The target is a methyltransferase family protein from Stappiaceae, and the sequence used here may be a single domain of it. The site considered is largely helical, with aliphatic and aromatic side chains lying alongside several basic ones.

Target sequence: MNSFPEQNRAGYAVYSEKSLRVYDALVLGFSNRFLWRCPSRNLVEHYQENVSEQHLDIGVGTGYFLDTADFASVRPDITLFDPNRSCLDVADKRLARFDPKLVQADALTPWPAELGTFKSIGLNYLLHCLPGTMADKSRIFDFMRPHLKPETIVFGSTIVRGDAPRGFLAEKLMRIYNKKGIFGNMSDTREGLETELLSRFKNVDIRLIGCVALFKAYRPV

Starting design, a 63-residue minibinder: SEEEAFAAALTRYLHRAMGFSDDPDELRDLADAVRRAVARAYRLGSSNAEVLRIARRGFFGVD

Folding the sequences together gives this model.
Amino acid sequence: MNSFPEQNRAGYAVYSEKSLRVYDALVLGFSNRFLWRCPSRNLVEHYQENVSEQHLDIGVGTGYFLDTADFASVRPDITLFDPNRSCLDVADKRLARFDPKLVQADALTPWPAELGTFKSIGLNYLLHCLPGTMADKSRIFDFMRPHLKPETIVFGSTIVRGDAPRGFLAEKLMRIYNKKGIFGNMSDTREGLETELLSRFKNVDIRLIGCVALFKAYRPV
Amino acid sequence: SEEEAFAAALTRYLHRAMGFSDDPDELRDLADAVRRAVARAYRLGSSNAEVLRIARRGFFGVD
């Protein structure tokens, strides 16, 4: 999932690889820089630092972040997890060099048992799009638990409300996106995220850049 | 050039559509970001219409 609405997911299906690169620069890069005040390189670096050779990517969106990753092996074990088949197809094409496994599933319902376990699980730009409170959304971590190893790094990013000031435009658009159901983050805070992660993991690191919480959780309790 | 003219038009469109302030530093940053995106689109062979469609769908959910 990226920062843009579910109603636009059919639009991803018509994008060529060329059009996706324009989208990444014009839409994703612009929003991160000017609206959320977290330039995309921070999210890319966060991804690079935490992704592993056995990785599950939840809410893969256009595949942008995973596409930037460097792997030591020629063919890392990558699984893409998204409820939208069109997003999976676009990401599969973009990430064809990894020959990823595709899983069409809803992260807020029980996960397929055959999914296996992973050394890293990414939730980049996902939680703010999910409905409910942070406690409601954190059921994703409960469904995730059978798929964790003792060494698994769970990491991600999400747009939160609260600590950092936002300009009038960013606040207005956030309200519009929530009214339209594009976001579901009116009650999302860094503190709420931290509380839910600490109930499930012994180690939790969260930092804010602008309106974006970048998080890492490991050592499941 | 056509590229420069389109970048300027797209910058004005986004500035108006998104209600950005008239702060000179923000306007310069917006213009620079749009110019770079348009330059990339031209190198990839995208038309002005295609770039505008991408922006409209991505930001506003419209065609």

All structures and all shifts in binding described here come from computation, not experiment. The variants form a ranked series, each made from and compared with the current lead, and changes always refer to the binder.

## Round 1: S46V

S46V alters the loop between helices 2 and 3. The starting design cannot be placed reliably on the target, so the serine has no assignable contacts. The variant is predicted to outperform the start by a wide margin and becomes the current lead. Binder V46 rests against target K18 and V22, suggesting that a small nonpolar side chain anchors the loop where a hydroxyl cannot.

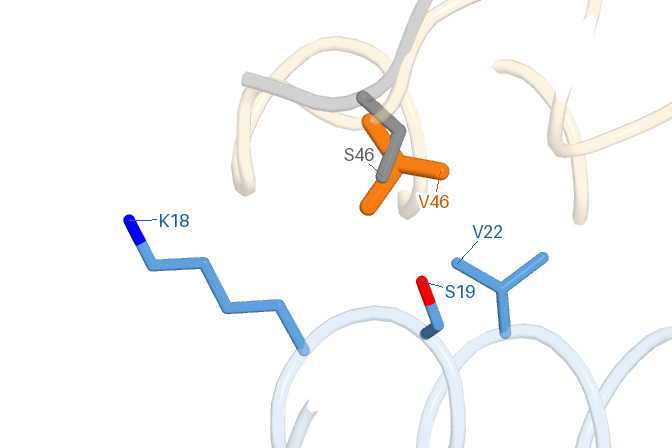
S46V near target K18, S19 and V22, with the old side chain in gray, the new one in orange and target residues in blue. In every panel, a dashed line is a polar contact in that particular model; only those that persist from model to model count as bonds in the text.

## Round 2: L44H

L44H replaces a helix 2 leucine that lies against target K18 and R21. Predicted binding worsens, and the leucine stays. Histidine meets the same residues. Elsewhere, binder R40 reaches target R21 and binder F60 gains a backbone hydrogen bond to target K180, while binder D29 loses its salt bridge with target R33. Leucine probably suits the hydrocarbon stems of the two basic side chains better than a polar ring does.

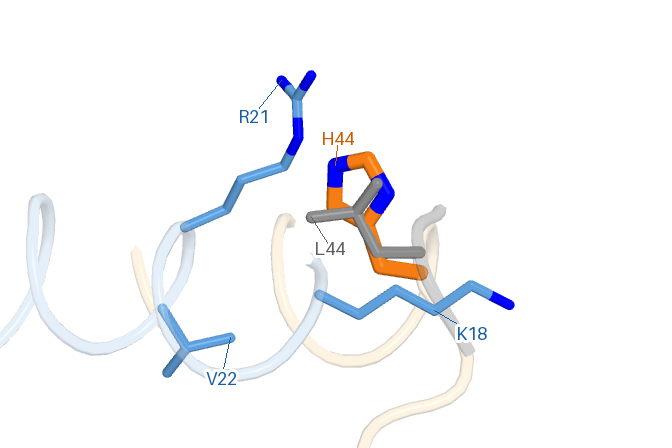
L44H beside target K18, R21 and V22.

## Round 3: F20Y/A41L

F20Y/A41L changes a loop phenylalanine touching target F30 and L169 and a helix 2 alanine touching target V22. Given this pair, the binder is expected to bind far worse, so neither change is kept. No dependable binding mode emerges. The added hydroxyl may be unwelcome on a nonpolar patch, or leucine may crowd target V22, but the effects cannot be separated.

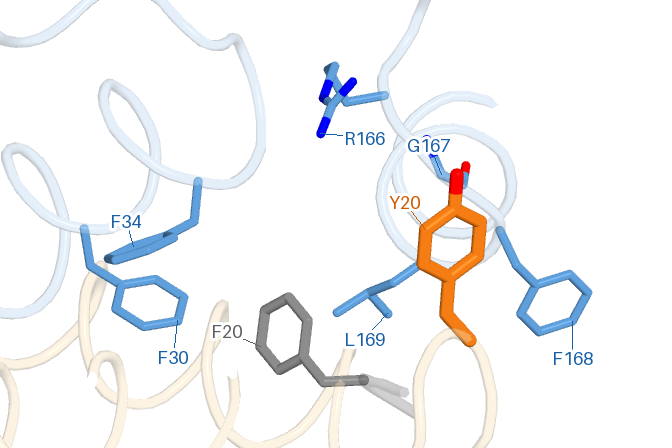
F20Y, overlaid on the earlier design's pose, near target F30, F34 and L169.

## Round 4: I54Y

I54Y replaces a helix 3 isoleucine seated among target Y15, S19, V22 and Y23. The variant is predicted to fall far short of the current lead and is set aside. Its position on the target becomes uncertain, plausibly because tyrosine is too large for the space isoleucine fills.

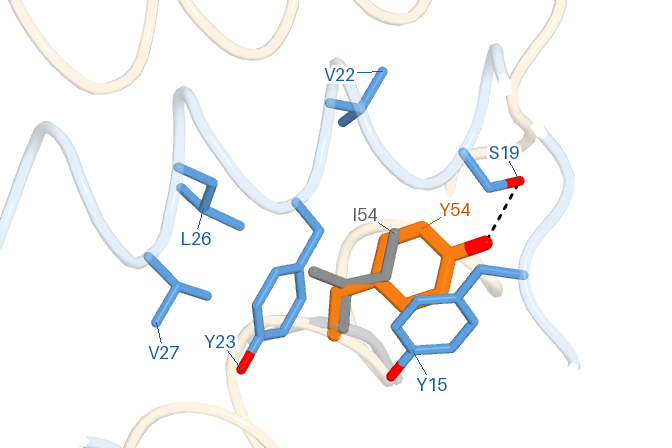
I54Y among target Y15, S19, V22 and Y23.

## Round 5: V51M

V51M lengthens a helix 3 residue that only grazes target V22 and L26. Computed binding worsens, and valine is retained. Methionine makes the same marginal contacts, so these do not explain the loss, though a more flexible side chain may carry a cost without adding packing.

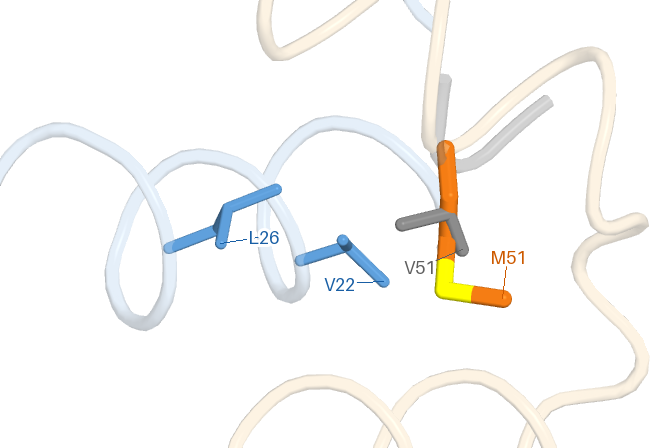
V51M near target V22 and L26.

## Round 6: D29N

D29N neutralizes a helix 2 aspartate that forms a salt bridge with target R33 and touches target F34. With this change the binder is expected to bind about as well as before, and the current lead stands. Asparagine keeps the contact with target F34 but loses the salt bridge, while target F30 gains binder A33 as a partner and loses binder M18. The charge pair appears dispensable here, unless the repacking compensates for it.

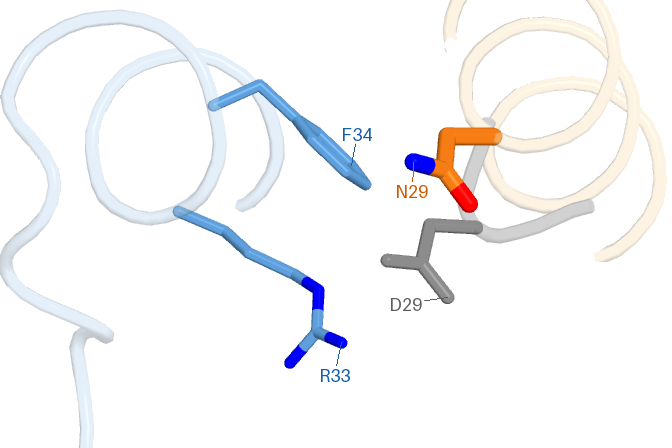
D29N beside target R33 and F34.

## Round 7: A41T/V46A

A41T/V46A changes two residues that meet target V22, one in helix 2 and one in the following loop, where the valine also meets target K18. The pair is predicted to underperform the current lead heavily and is dropped. The complex has no well-defined arrangement. Trimming the valine plausibly removes the packing seen in round 1, although threonine may also fit poorly.

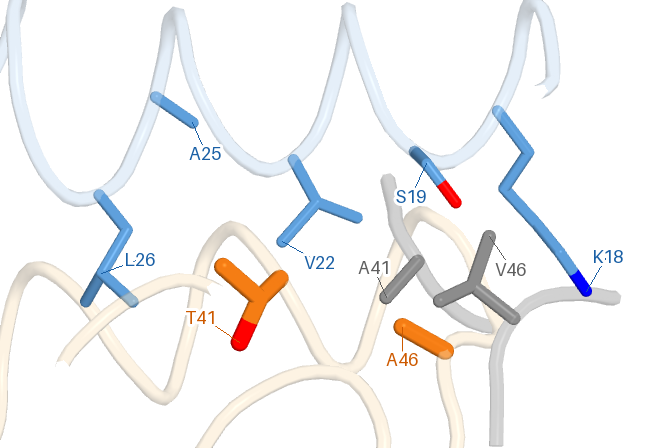
A41T/V46A near target K18, V22 and A25.

## Round 8: A55Y

A55Y puts a large ring at a helix 3 position that just brushes target L26. Modelled binding worsens, so alanine remains. Tyrosine still only brushes that leucine. Binder F59 trades target L26 for target S31, and binder L30 gains contact with target F34. The extra bulk may disturb neighbouring packing while contributing little itself.

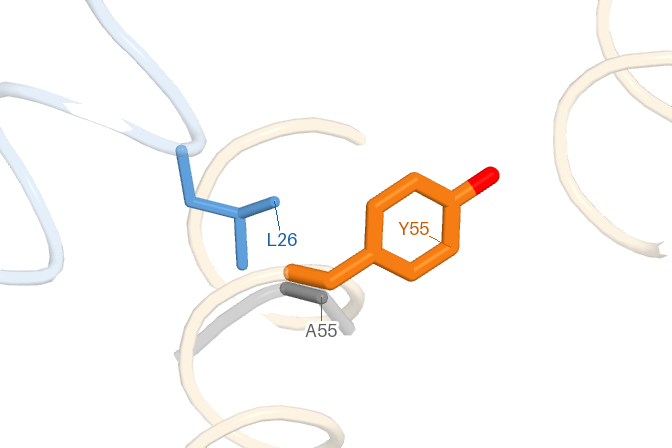
A55Y beside target L26.

## Round 9: A55E/D63E

A55E/D63E places a charge at the same position near target L26 and lengthens the terminal aspartate, which has no persistent target contact. Given both, the binder is expected to bind much worse, and they are discarded. The variant cannot be positioned with confidence. A carboxylate beside a nonpolar surface is the likelier cause, but neither change is tested alone.

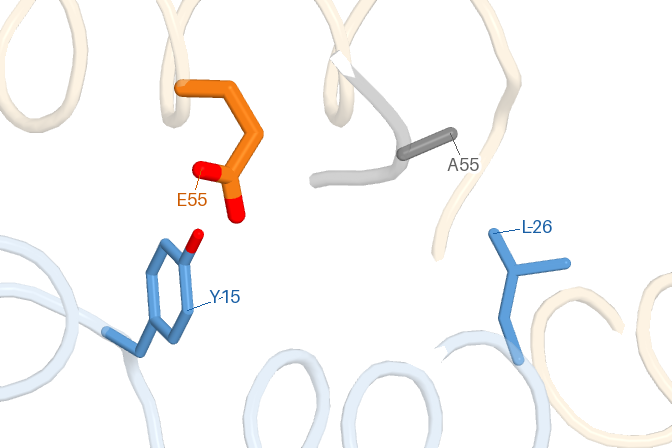
A55E, overlaid on the earlier design's pose, near target Y15 and L26.

## Round 10: L44W/V46Y

L44W/V46Y puts aromatic rings in place of the helix 2 leucine on target K18 and R21 and the loop valine on target K18 and V22. Its predicted standing is far below the current lead, which is unchanged. No reliable interface remains to inspect. One or both rings may be too bulky for this end of the binder to sit close to the target helix.

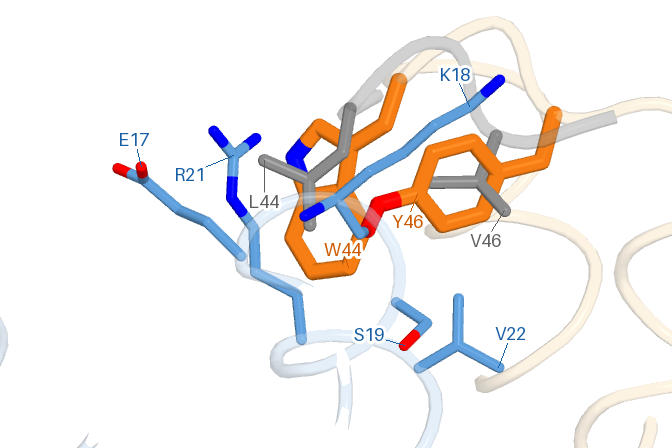
L44W/V46Y near target K18, R21 and V22.

## Round 11: R40E/I54K

R40E/I54K reverses the charge of a helix 2 residue lying on target A25 and puts a charge in place of the isoleucine among target Y15, S19, V22 and Y23. Predicted binding worsens sharply, and the pair is not carried forward. The binder's placement is unresolved. Burying lysine in largely nonpolar surroundings is probably costly, though the glutamate may contribute.

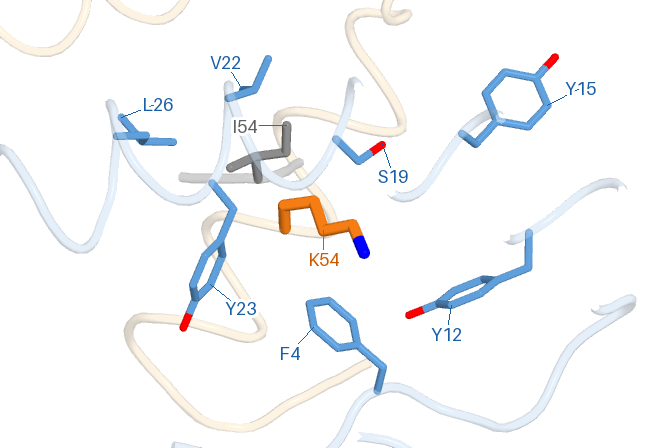
I54K among target Y15, S19, V22 and Y23.

## Round 12: A37S/R40L

A37S/R40L changes two helix 2 residues, an alanine against target A25 and L26 and an arginine against target A25. With these changes the binder is expected to bind better, and the variant becomes the current lead. Serine keeps contact with target L26, while leucine lightly touches target R21, V22 and A25. These contacts do not clearly explain the gain. Removing a positive charge near target R21 may help, but neither change can be credited alone.

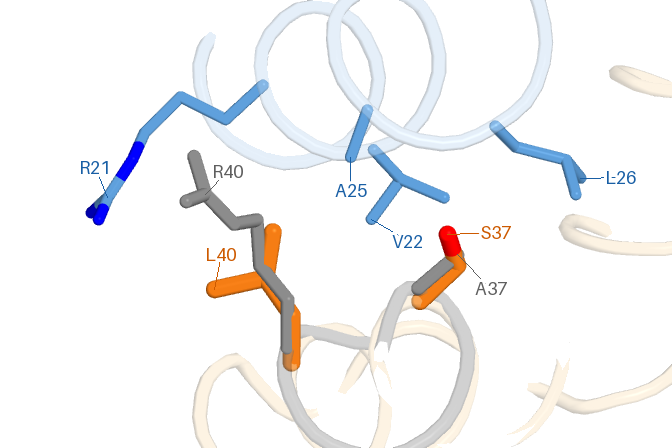
A37S/R40L along target R21, V22, A25 and L26.

## Round 13: A33I/F59L

A33I/F59L enlarges a helix 2 alanine touching target F34 and shrinks a helix 3 phenylalanine, which contacts target F4, L26, V27 and F30 and makes a backbone hydrogen bond to target Y177. The pair is predicted to outperform the current lead and is adopted.

Isoleucine lies against target G29 and R33, while leucine retains only target V27 and F30. Binder E26 and L30 now reach target F34, and binder S37 hydrogen bonds to the backbone of target L26. Binder L10 and D29 lose contact with target L26 and F34, respectively. Better seating of helix 2 may outweigh the losses, although each change's share is unknown.

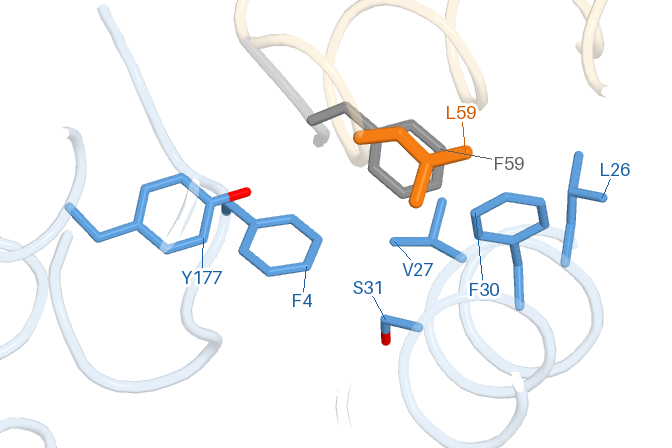
F59L near target F4, L26, V27, F30 and Y177.

## Round 14: F20M

F20M replaces the loop phenylalanine, which now touches target F30 and F34. Computed binding improves, making this variant the current lead. Methionine keeps both partners, and binder L14 loses contact with target F30. The contacts alone do not account for the gain, but a flexible nonpolar chain may fit the two rings more comfortably.

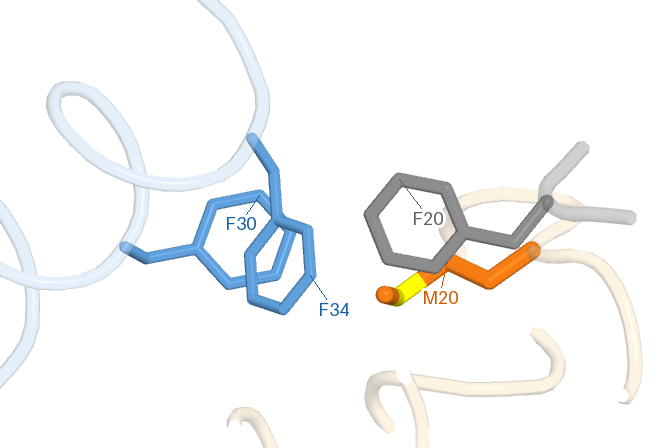
F20M beside target F30 and F34.

## Round 15: D25E/V46Y

D25E/V46Y extends a helix 2 aspartate that grazes target R33 and replaces the loop valine on target K18 and V22. Given this pair, the binder is expected to bind far worse, and the current lead stands. Glutamate still only grazes the arginine. Tyrosine contacts target K18 and S19 and hydrogen bonds to the latter's backbone, but it misses target V22, and binder E50 loses its hydrogen bond to target S19. Together with round 10, this suggests that tyrosine fits poorly here, although it is never tested alone.

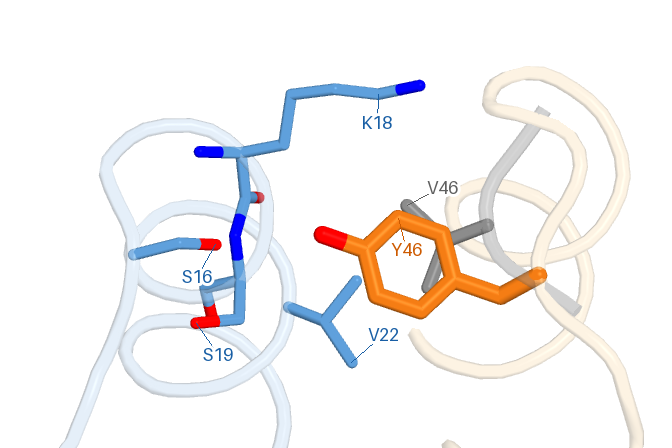
V46Y near target K18, S19 and V22.

## Round 16: L40F/I54N

L40F/I54N changes the helix 2 leucine now resting on target R21 and the helix 3 isoleucine among target Y15, S19, V22 and Y23. The variant is predicted to underperform the current lead and is not kept. Phenylalanine touches target R21 and V22. Asparagine keeps both tyrosines and hydrogen bonds to target S19 but loses target V22, and binder L44 loses a backbone hydrogen bond to target K18. The new polar bond probably fails to repay the lost nonpolar packing, though phenylalanine may share responsibility.

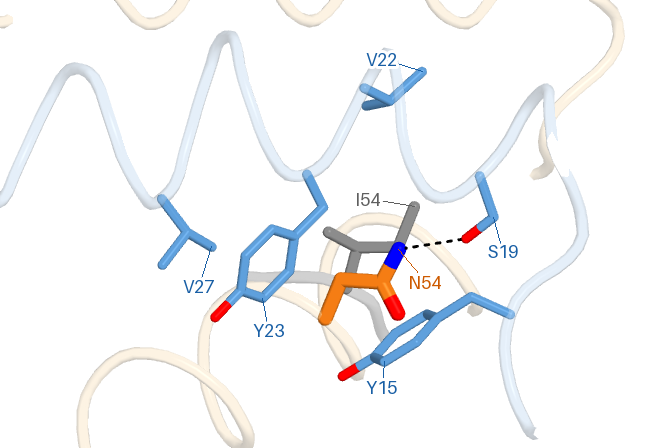
I54N among target Y15, S19, V22 and Y23.

## What the predictions favor

The best design is the round 14 variant, which carries F20M/A33I/A37S/R40L/S46V/F59L. It is predicted to bind far better than the start, through a confidently modelled interface.

Final sequence: SEEEAFAAALTRYLHRAMGMSDDPDELRDLADIVRRSVALAYRLGVSNAEVLRIARRGLFGVD

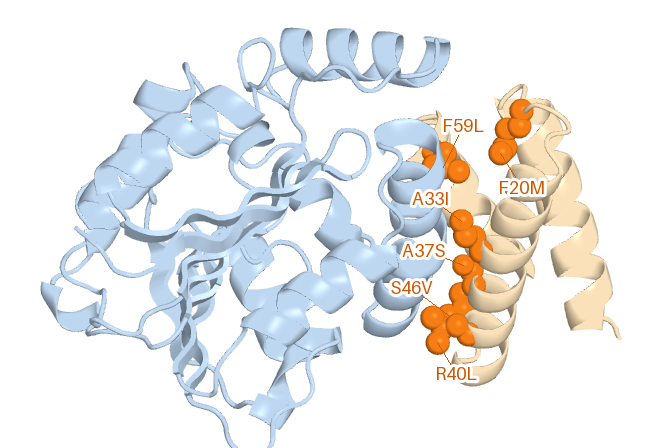
The final complex, with the target in pale blue, the binder in pale orange and side chains that differ from the start as orange spheres.

The predictions favor compact, branched nonpolar side chains around target V22. Binder V46 gives the clearest single gain, and every variant replacing binder I54 fares worse, whether the replacement is aromatic, charged or polar. Binder A41 and L44 complete this patch, with leucine preferred to histidine against target K18 and R21, and binder E50 hydrogen bonds to target S19.

Around target F30 and F34, the favored surface is also nonpolar, formed by binder M18, M20, L30 and L59, with methionine preferred to phenylalanine at position 20. Between the patches, binder I33 and L40 supply aliphatic packing and binder S37 hydrogen bonds to the backbone of target A25 and L26, although support for these three and for L59 comes from paired changes. Binder E26 and D29 form salt bridges with target R37 and R33, respectively, but the latter appears dispensable where tested.

The predictions disfavor lengthening binder V51 to methionine and placing a large ring at binder position 54 or 55. Less certainly, because the changes come in pairs, they also disfavor large rings at positions 44 and 46, alanine at 46, added bulk at 41 and charge at 54 or 55. Overall they favor closely fitting, moderately sized nonpolar side chains over extra bulk or polar bonds gained at the expense of packing.